# Substitutions in an antibody Fv against a Gemella Sui1 domain protein

The target is a translation initiation factor Sui1 domain protein from Gemella, and the sequence used may represent a single domain of it.

Target sequence: MNWFEITLIDGNRGLINLNNIVDIWKGLNDEYATISQVNGEEIEVPASEYDRLKRALDIKGYVLGGF

Starting Fv: VH: EVQLVQSGAEVKKPGDSLKISCKGSGYNFTDYRIGWVRQKPGKGLEWMGIIYPRVSFARYSPSSLGQVSISVDKSISTAYLQWSSLKASDTAMYYCAREILGRVSGSRSVDFDYWGQGTLVTVSS VL: QSVLTQPPSVSAAPGQKVTISCSGSNSNIGRFYVSWYQQLPETAPKLLIYEDSIRSSGIPDRFSGSKSGTSATLGITGLQTGDEADYYCGTFDRSTKAGVFGTGTKVTVL

Structure prediction before any mutation:
């Protein structure tokens, strides 16, 4: 199952499907990162979720920017 | 070796359709994004858009959105830039370019490490 | 559309140093890594510097990049006639969600 639990910027928890991610990007000093999805929807998450998600994708062998 | 080979020069009239191509070789095509960059005669570089080949998802600059279509055919490692109706102002050199890293940590940027040779498109009456 | 402003031209004698500024904003240079490109006459651009200061493979160390605040700088020491070209900075812009290049700088070797 390719679902990943994330914490949203309001503190609520949500699920995202890793197969639907187009890219994940953050400015160097930004507090928030953006997750872009194939349906055009974007989700903002805390910067800590960006790091956690990057590590999870890296472990699964996903190539960021080209899922 | 990594190569991006573009289709040949085009001479067109206003209202014509056109699809130009960029074939990548020497690397795993779906692991890297492909961007399109325009250079009008005597002018600088202009970022038009980028495509994520694995998911066939394209992003556009504000000036390119709704004006061109970026697509890929993964089976032949080829990206495309397409107009449904050319204008004289579309006269330019068009480059495709590959982003340097698919897994780079850090913030997003414009990092094109390999470039095609360019496709000159001339639109005149 | 966002603009990264560069001087139109710079010049120096062979062996001298030139610097090329790239002025942006907190929506681009202040948030994201900057890259630099060399475009020799009638050729495609070539990546010189990425991630503000990392030289691309095969680029000699006389090319250097740096960034402070919302401004980036490309330095070229030991200027050679083969360095006559147009130079562009590039980065991402948050407000347009698109890439952006600088206005370009022509380097002339006197």
């Amino acid at each position: 199952m390719n679902w990943f639990e994330i914490t949203l910027i309001d503190g609520n928890r949500g699920l995202i499907n890793l197969n639907n991610i187009v890219d994940i990007w953050k400015g160097l000093n930004d507090e928030y990162a953006t997750i872009s999805q194939v349906n055009g929807e974007e989700i903002e998450v805390p910067a800590s979720e960006y790091d956690r998600l990057k590590r999870a994708l890296d472990i699964k062998g996903y190539v960021l920017g080209g899922f | 070796e990594v190569q991006l080979v573009q289709s040949g020069a085009e001479v067109k009239k206003p209202g014509d359709s056109l699809k130009i191509s960029c074939k990548g070789s020497g690397y795993n095509f779906t692991d890297y994004r492909i961007g399109w960059v325009r250079q009008k005669p005597g002018k600088g570089l202009e970022w038009m858009g980028i495509i994520y080949p694995r998911v066939s998802f394209a992003r556009y600059s504000p000036s390119s959105l709704g004006q061109v279509s970026i697509s890929v055919d993964k089976s032949i490692s080829t990206a495309y830039l397409q107009w449904s109706s050319l204008k004289a102002s579309d006269t330019a050199m068009y480059y495709c370019a590959r982003e340097i890293l698919g897994r780079v940590s850090g913030s997003r940027s414009v990092d094109f490490d390999y470039w095609g040779q360019g496709t000159l498109v001339t639109v005149s009456s | 559309q966002s603009v990264l402003t560069q001087p139109p031209s710079v010049s120096a004698a062979p062996g001298q140093k030139v610097t090329i500024s790239c002025s942006g904003s907190n929506s681009n240079i202040g948030r994201f890594y900057v890259s630099w490109y060399q475009q020799l006459p009638e050729t495609a651009p070539k990546l010189l510097i990425y991630e503000d200061s990392i030289r691309s493979s095969g680029i000699p160390d006389r090319f250097s990049g740096s960034k402070s605040g919302t401004s980036a700088t490309l330095g070229i020491t030991g200027l050679q006639t083969g360095d006559e070209a147009d130079y562009y900075c590039g980065t991402f812009d948050r407000s347009t969600k698109a890439g952006v290049f600088g206005t370009g700088t022509k380097v002339t070797v006197l």

The site spans a strand surface that includes V22, D23, W25 and V38, a helix bearing Y50 and D58, and the loop from G61 to F67. Binder residues are marked HC (heavy chain) or LC (light chain), unmarked residues belong to the target, and numbering is sequential along each chain. All structures and effects on binding are computational predictions, not measurements. Each round is compared with the baseline, the best design up to that point.

## Round 1: HC Y52R

Arginine replaces HC Y52, a CDR-H2 tyrosine that lies against V22, D23 and G65 and hydrogen bonds to D23. The substitution is expected to reduce affinity and is discarded. The arginine cannot be placed reliably, but the result suggests that a positive charge near D23 is a poor exchange for a ring offering both packing and a hydroxyl group.

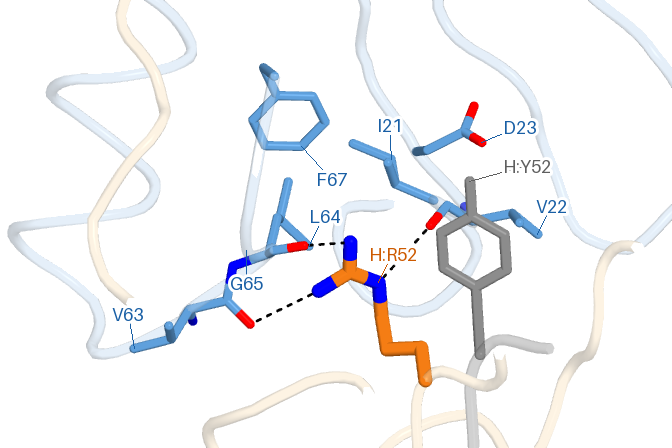
HC Y52R near V22, D23 and G65, with the old side chain in gray, the new one in orange and target residues in blue. The close-ups each come from a single predicted structure, whose polar contacts are dashed; the discussion ignores those that don't recur across predictions.

## Round 2: HC D31H and HC G102H

Histidines replace HC D31, which rests on V63 from CDR-H1, and HC G102, which grazes V63 and L64 from CDR-H3. Together they are expected to enhance affinity greatly, and both enter the baseline.

HC H31 stays on V63 and adds a backbone hydrogen bond with G65, while HC H102 only brushes L64. Elsewhere, HC R108 takes over the hydrogen bond to S36 from HC R59, which also loses its salt bridges with D23 and E42. A better fit to the target's terminal loop may underlie the gain, although neither substitution can be credited alone.

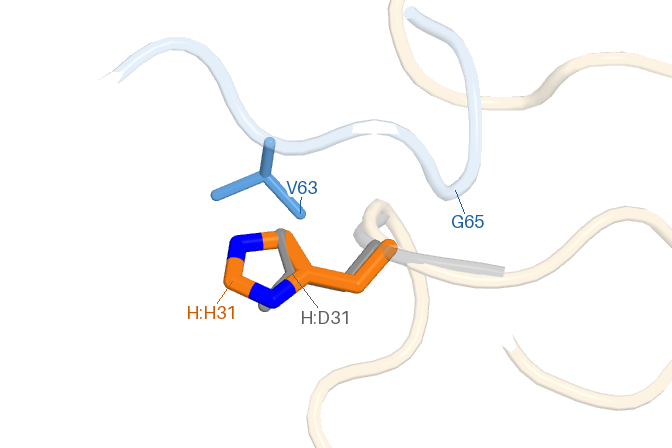
HC D31H beside V63 and G65.

## Round 3: HC R108L

In CDR-H3, HC R108 forms a salt bridge with D23, lies against W25 and hydrogen bonds to S36. Leucine here is expected to reduce affinity sharply, so the arginine stays. The leucine retains only the W25 contact, and LC F92 loses its own contact with that ring. HC R59 picks up D23 and S36, apparently without making up for an arginine that serves polar and aromatic neighbours at once.

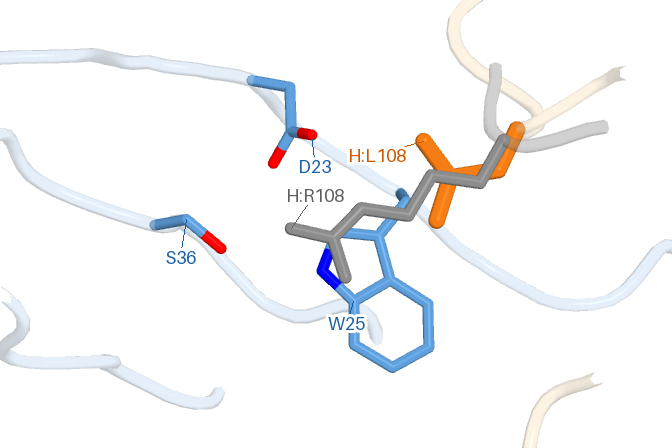
HC R108L with D23, W25 and S36.

## Round 4: HC F57Y and LC R94E

HC F57, which covers V22 and V38 from CDR-H2, becomes tyrosine, while LC R94, which leans on W25 from CDR-L3, becomes glutamate. A large reduction in affinity is expected, and neither is kept.

Both new residues preserve those contacts, but LC F32 leaves G27, LC F92 leaves W25, and LC K97 loses its salt bridge with E42. Repulsion between the glutamate and this acidic face is plausible, as is a cost of placing a hydroxyl among valines. The paired change cannot distinguish them.

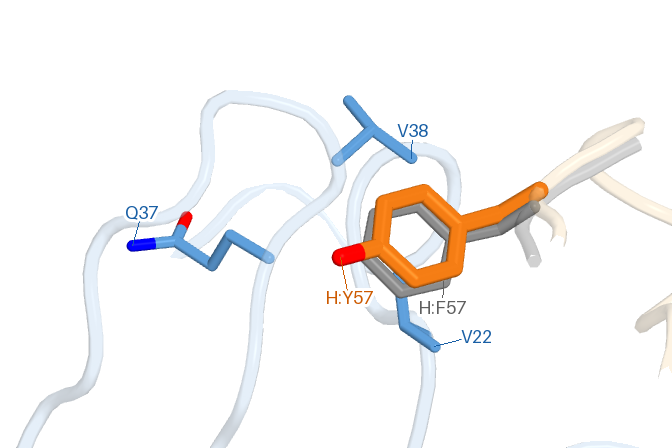
HC F57Y alongside V22, Q37 and V38.

## Round 5: HC R54K

Lysine replaces HC R54, a CDR-H2 residue that hydrogen bonds to the backbone of I21. Affinity is expected to remain about the same, and the baseline stands. The lysine lies against G66 and F67 instead, suggesting that a long, positive side chain has more than one acceptable arrangement here.

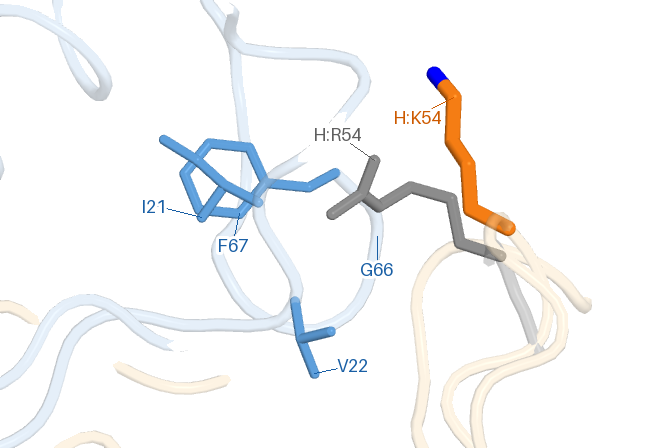
HC R54K among I21, V22, G66 and F67.

## Round 6: HC F57G

The HC F57 ring, in contact with V22 and V38, gives way to glycine. This is expected to reduce affinity severely and is not carried forward. No dependable placement emerges for the glycine. Having no side chain, it probably leaves the hydrophobic valines uncovered, and it may also loosen CDR-H2.

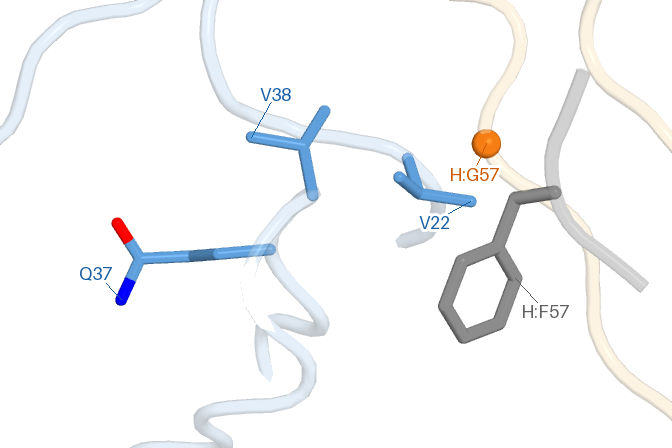
HC F57G with V22, Q37 and V38.

## Round 7: HC V55Y

HC V55, also in CDR-H2, shares the V22 and V38 patch. With tyrosine in its place, affinity is expected to be much reduced, and valine is retained. The tyrosine reaches V38 and G65 and hydrogen bonds to the G66 backbone, but it no longer touches V22, and HC F57 loses V38. The larger ring probably crowds the patch, so that its new contacts come at the expense of more useful ones.

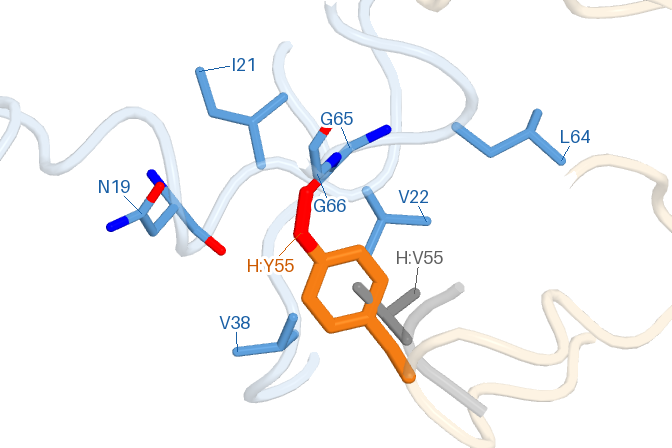
HC V55Y near V22, V38, G65 and G66.

## Round 8: HC Y32F

Phenylalanine replaces HC Y32, a CDR-H1 residue that only skims G65. No appreciable change in affinity is expected, so the baseline keeps tyrosine. The new ring grazes G66, while HC H31 gains a backbone hydrogen bond with G66 and HC R33 meets G65. The hydroxyl appears to contribute little at this edge of the interface.

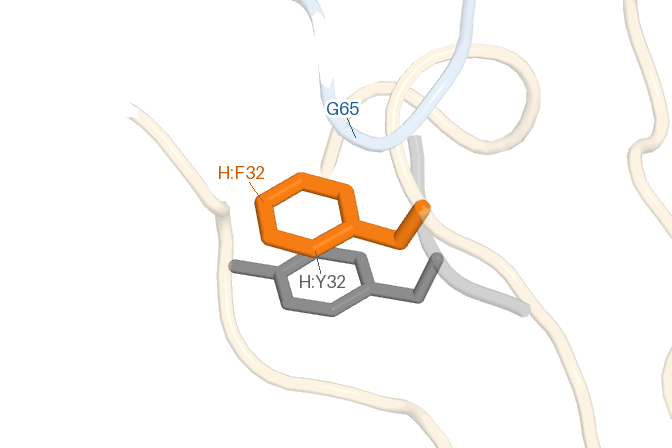
HC Y32F next to G65.

## Round 9: LC F92I

LC F92 sits against W25 from CDR-L3 and is changed to isoleucine. The substitution is expected to reduce affinity strongly and is set aside. Isoleucine still touches W25, but among other shifts HC R108 loses its hydrogen bond to S36. A flat aromatic ring likely fits the tryptophan, and supports the side chains around it, better than a branched aliphatic group does.

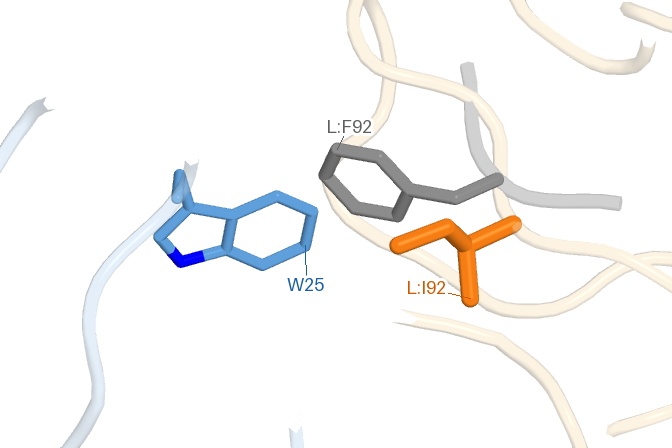
LC F92I beside W25.

## Round 10: HC S105I

Isoleucine replaces HC S105, a CDR-H3 serine in only glancing contact with Y50. This change is expected to enhance affinity and joins the baseline. HC I105 nestles among I24, L53, K54 and L57, and its backbone hydrogen bonds to Y50. The likely benefit is burial of a hydrophobic surface between strand and helix that the small, polar serine leaves unused.

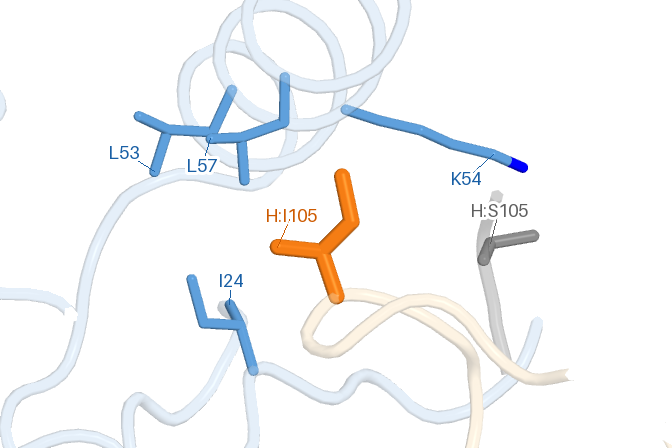
HC S105I among I24, L53, K54 and L57, with the old binder superimposed on the new pose.

## Round 11: LC R31A

In CDR-L1, LC R31 makes a backbone hydrogen bond with L28 and a salt bridge with D30. Shortening it to alanine is expected to leave affinity essentially unchanged, and the baseline is unaltered. The backbone bond survives while the salt bridge disappears, which implies that this charge pair adds little, as is common where water competes for the charges.

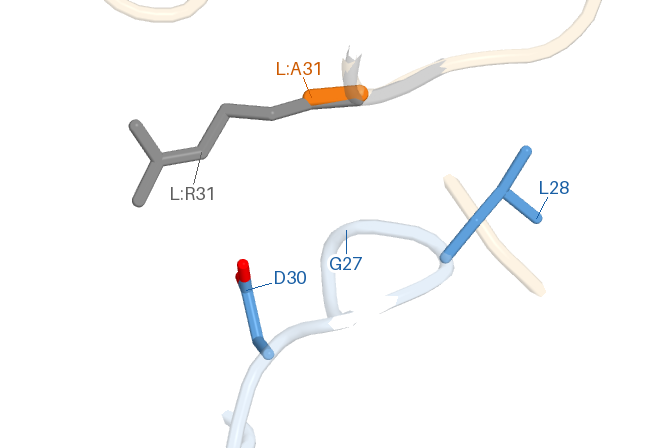
LC R31A with G27, L28 and D30.

## Round 12: LC R31M

The same LC R31, bonded to L28 and paired with D30, now becomes methionine. Reduced affinity is expected, and arginine remains. Methionine keeps the backbone bond and loses the salt bridge just as alanine does, so the contacts do not explain the difference. One possibility is that a long nonpolar side chain is poorly accommodated near D30.

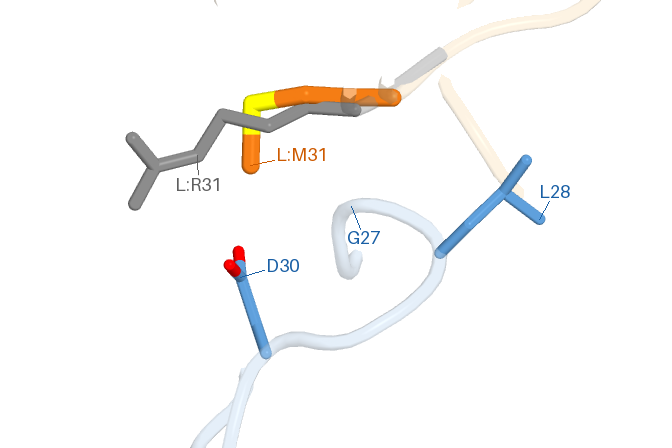
LC R31M near G27, L28 and D30.

## Round 13: HC V104I and HC D111E

Within CDR-H3, isoleucine replaces HC V104, which touches F67, and glutamate replaces HC D111, which has no persistent target contact. The pair is expected to reduce affinity and is dropped.

HC I104 contacts I21, L64 and F67 and forms a backbone hydrogen bond with I24, whereas HC E111 still lacks a steady partner on the target. HC R54 gains G65, and LC Y33 loses L28. These contacts give no clear explanation, and either substitution might strain the loop.

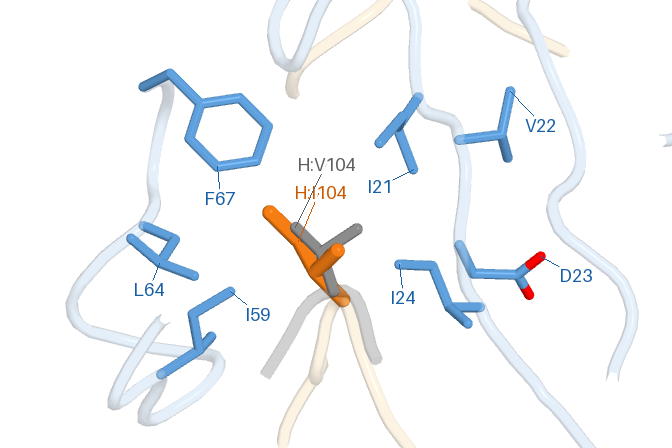
HC V104I among I21, I24, L64 and F67.

## Round 14: HC R103F

HC R103, a CDR-H3 arginine salt-bridged to D58, is exchanged for phenylalanine. Expected affinity stays about level, and the substitution is not adopted. The ring settles against V63 instead. Either this hydrophobic contact offsets the lost charge pair, or neither interaction matters much.

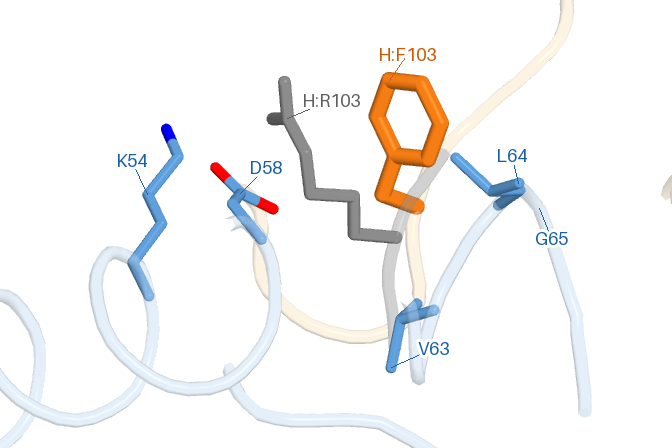
HC R103F with K54, D58 and V63.

## Round 15: HC F57I

Isoleucine takes the place of HC F57 over V22 and V38. It is expected to reduce affinity, leaving phenylalanine in the baseline. HC I57 touches both valines, but HC V55 loses V22 and HC R54 loses a hydrogen bond to the L18 backbone, while HC V104 gains Y62 and L64. The penalty is milder than with glycine, consistent with an aliphatic side chain partly replacing the broad surface of the ring.

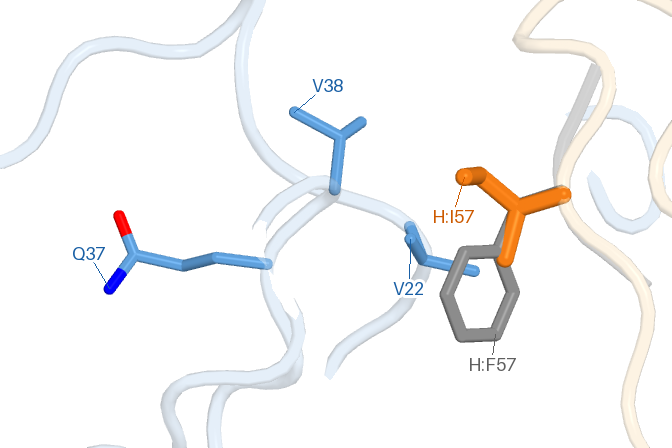
HC F57I beside V22, Q37 and V38.

## Round 16: HC R108I

HC R108, still engaging D23, W25 and S36, is changed to isoleucine. Affinity is expected to be greatly reduced, and the substitution is rejected. The position of the isoleucine is too uncertain to assign contacts. Together with the leucine result, this suggests that hydrophobic bulk cannot replace the reach and polar tip of arginine.

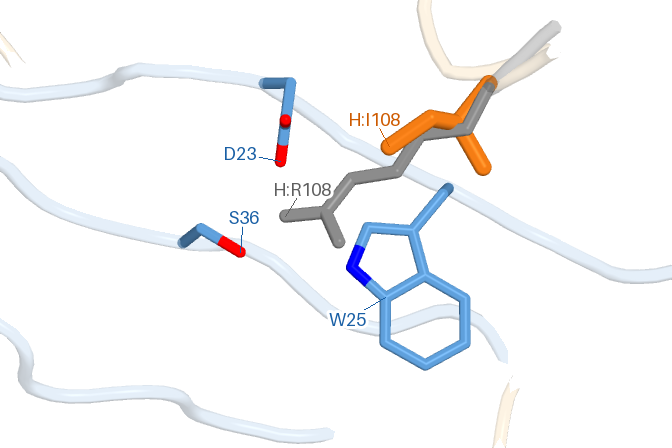
HC R108I near D23, W25 and S36.

## Round 17: HC S107I

HC S107, which hydrogen bonds to the K26 backbone from CDR-H3, becomes isoleucine. The substitution is expected to enhance affinity and is kept. HC I107 lies against K26 and L28, probably burying enough nonpolar surface to outweigh the lost bond.

The wider interface also shifts. HC R33 and HC Y52 gain L64 and HC R54 gains G65, while HC V55 leaves V22 and the hydrogen bonds from HC R54 to L18 and HC R108 to S36 disappear.

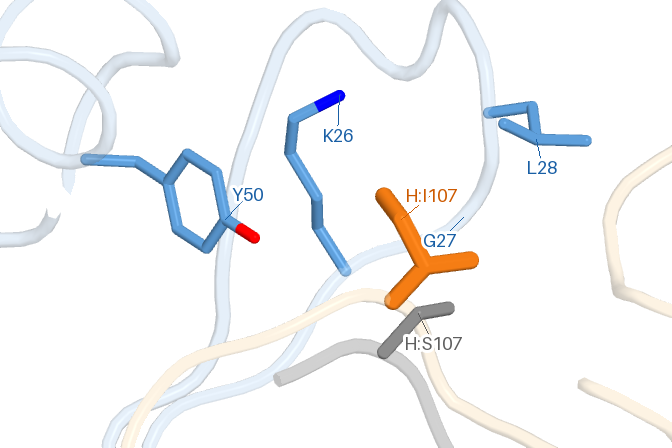
HC S107I with K26, G27, L28 and Y50.

## The design with HC D31H, G102H, S105I and S107I

The best design carries these four HC substitutions. Together they are expected to enhance affinity greatly over the starting Fv, and the interface is predicted with confidence.

Final Fv: VH: EVQLVQSGAEVKKPGDSLKISCKGSGYNFTHYRIGWVRQKPGKGLEWMGIIYPRVSFARYSPSSLGQVSISVDKSISTAYLQWSSLKASDTAMYYCAREILHRVIGIRSVDFDYWGQGTLVTVSS VL: QSVLTQPPSVSAAPGQKVTISCSGSNSNIGRFYVSWYQQLPETAPKLLIYEDSIRSSGIPDRFSGSKSGTSATLGITGLQTGDEADYYCGTFDRSTKAGVFGTGTKVTVL

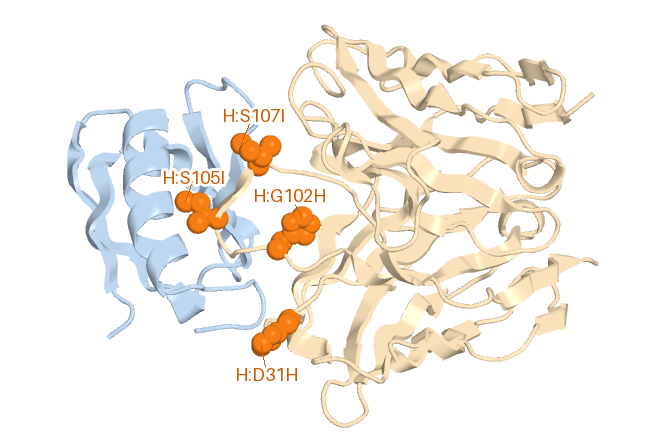
The whole final complex, with the target in pale blue, the binder in pale orange and side chains that differ from the start as orange spheres.

## What the predictions favor

The predictions favor hydrophobic side chains where CDR-H3 meets nonpolar surface: isoleucine at HC 105, between I24 and the helix, and at HC 107, against K26 and L28. Along the target's terminal loop they favor histidines at HC 31 and HC 102, although these are supported only as a pair.

On the strand surface, the modelled interface relies on side chains of particular shape. These are tyrosine at HC 52 beside D23, a compact valine at HC 55 and phenylalanine at HC 57 on the V22 and V38 patch, and phenylalanine at LC 92 against W25. Arginine is strongly preferred to leucine or isoleucine at HC 108. Its value may extend beyond charge pairing, since in the final complex it stays on W25 while HC R33 and HC R59 form the salt bridges with D23.

There is more latitude elsewhere, as HC Y32F, HC R54K, HC R103F and LC R31A all leave predicted affinity about the same. The changes to avoid are loss of the aromatic rings at HC 52, HC 57 and LC 92, a bulky ring at HC 55, aliphatic replacements for HC R108, and methionine at LC 31. HC F57Y with LC R94E, and HC V104I with HC D111E, are disfavored as combinations. Added contacts alone are thus an unreliable guide, and the predictions favor covering unused hydrophobic surface while preserving the fit around V22, D23, W25 and V38.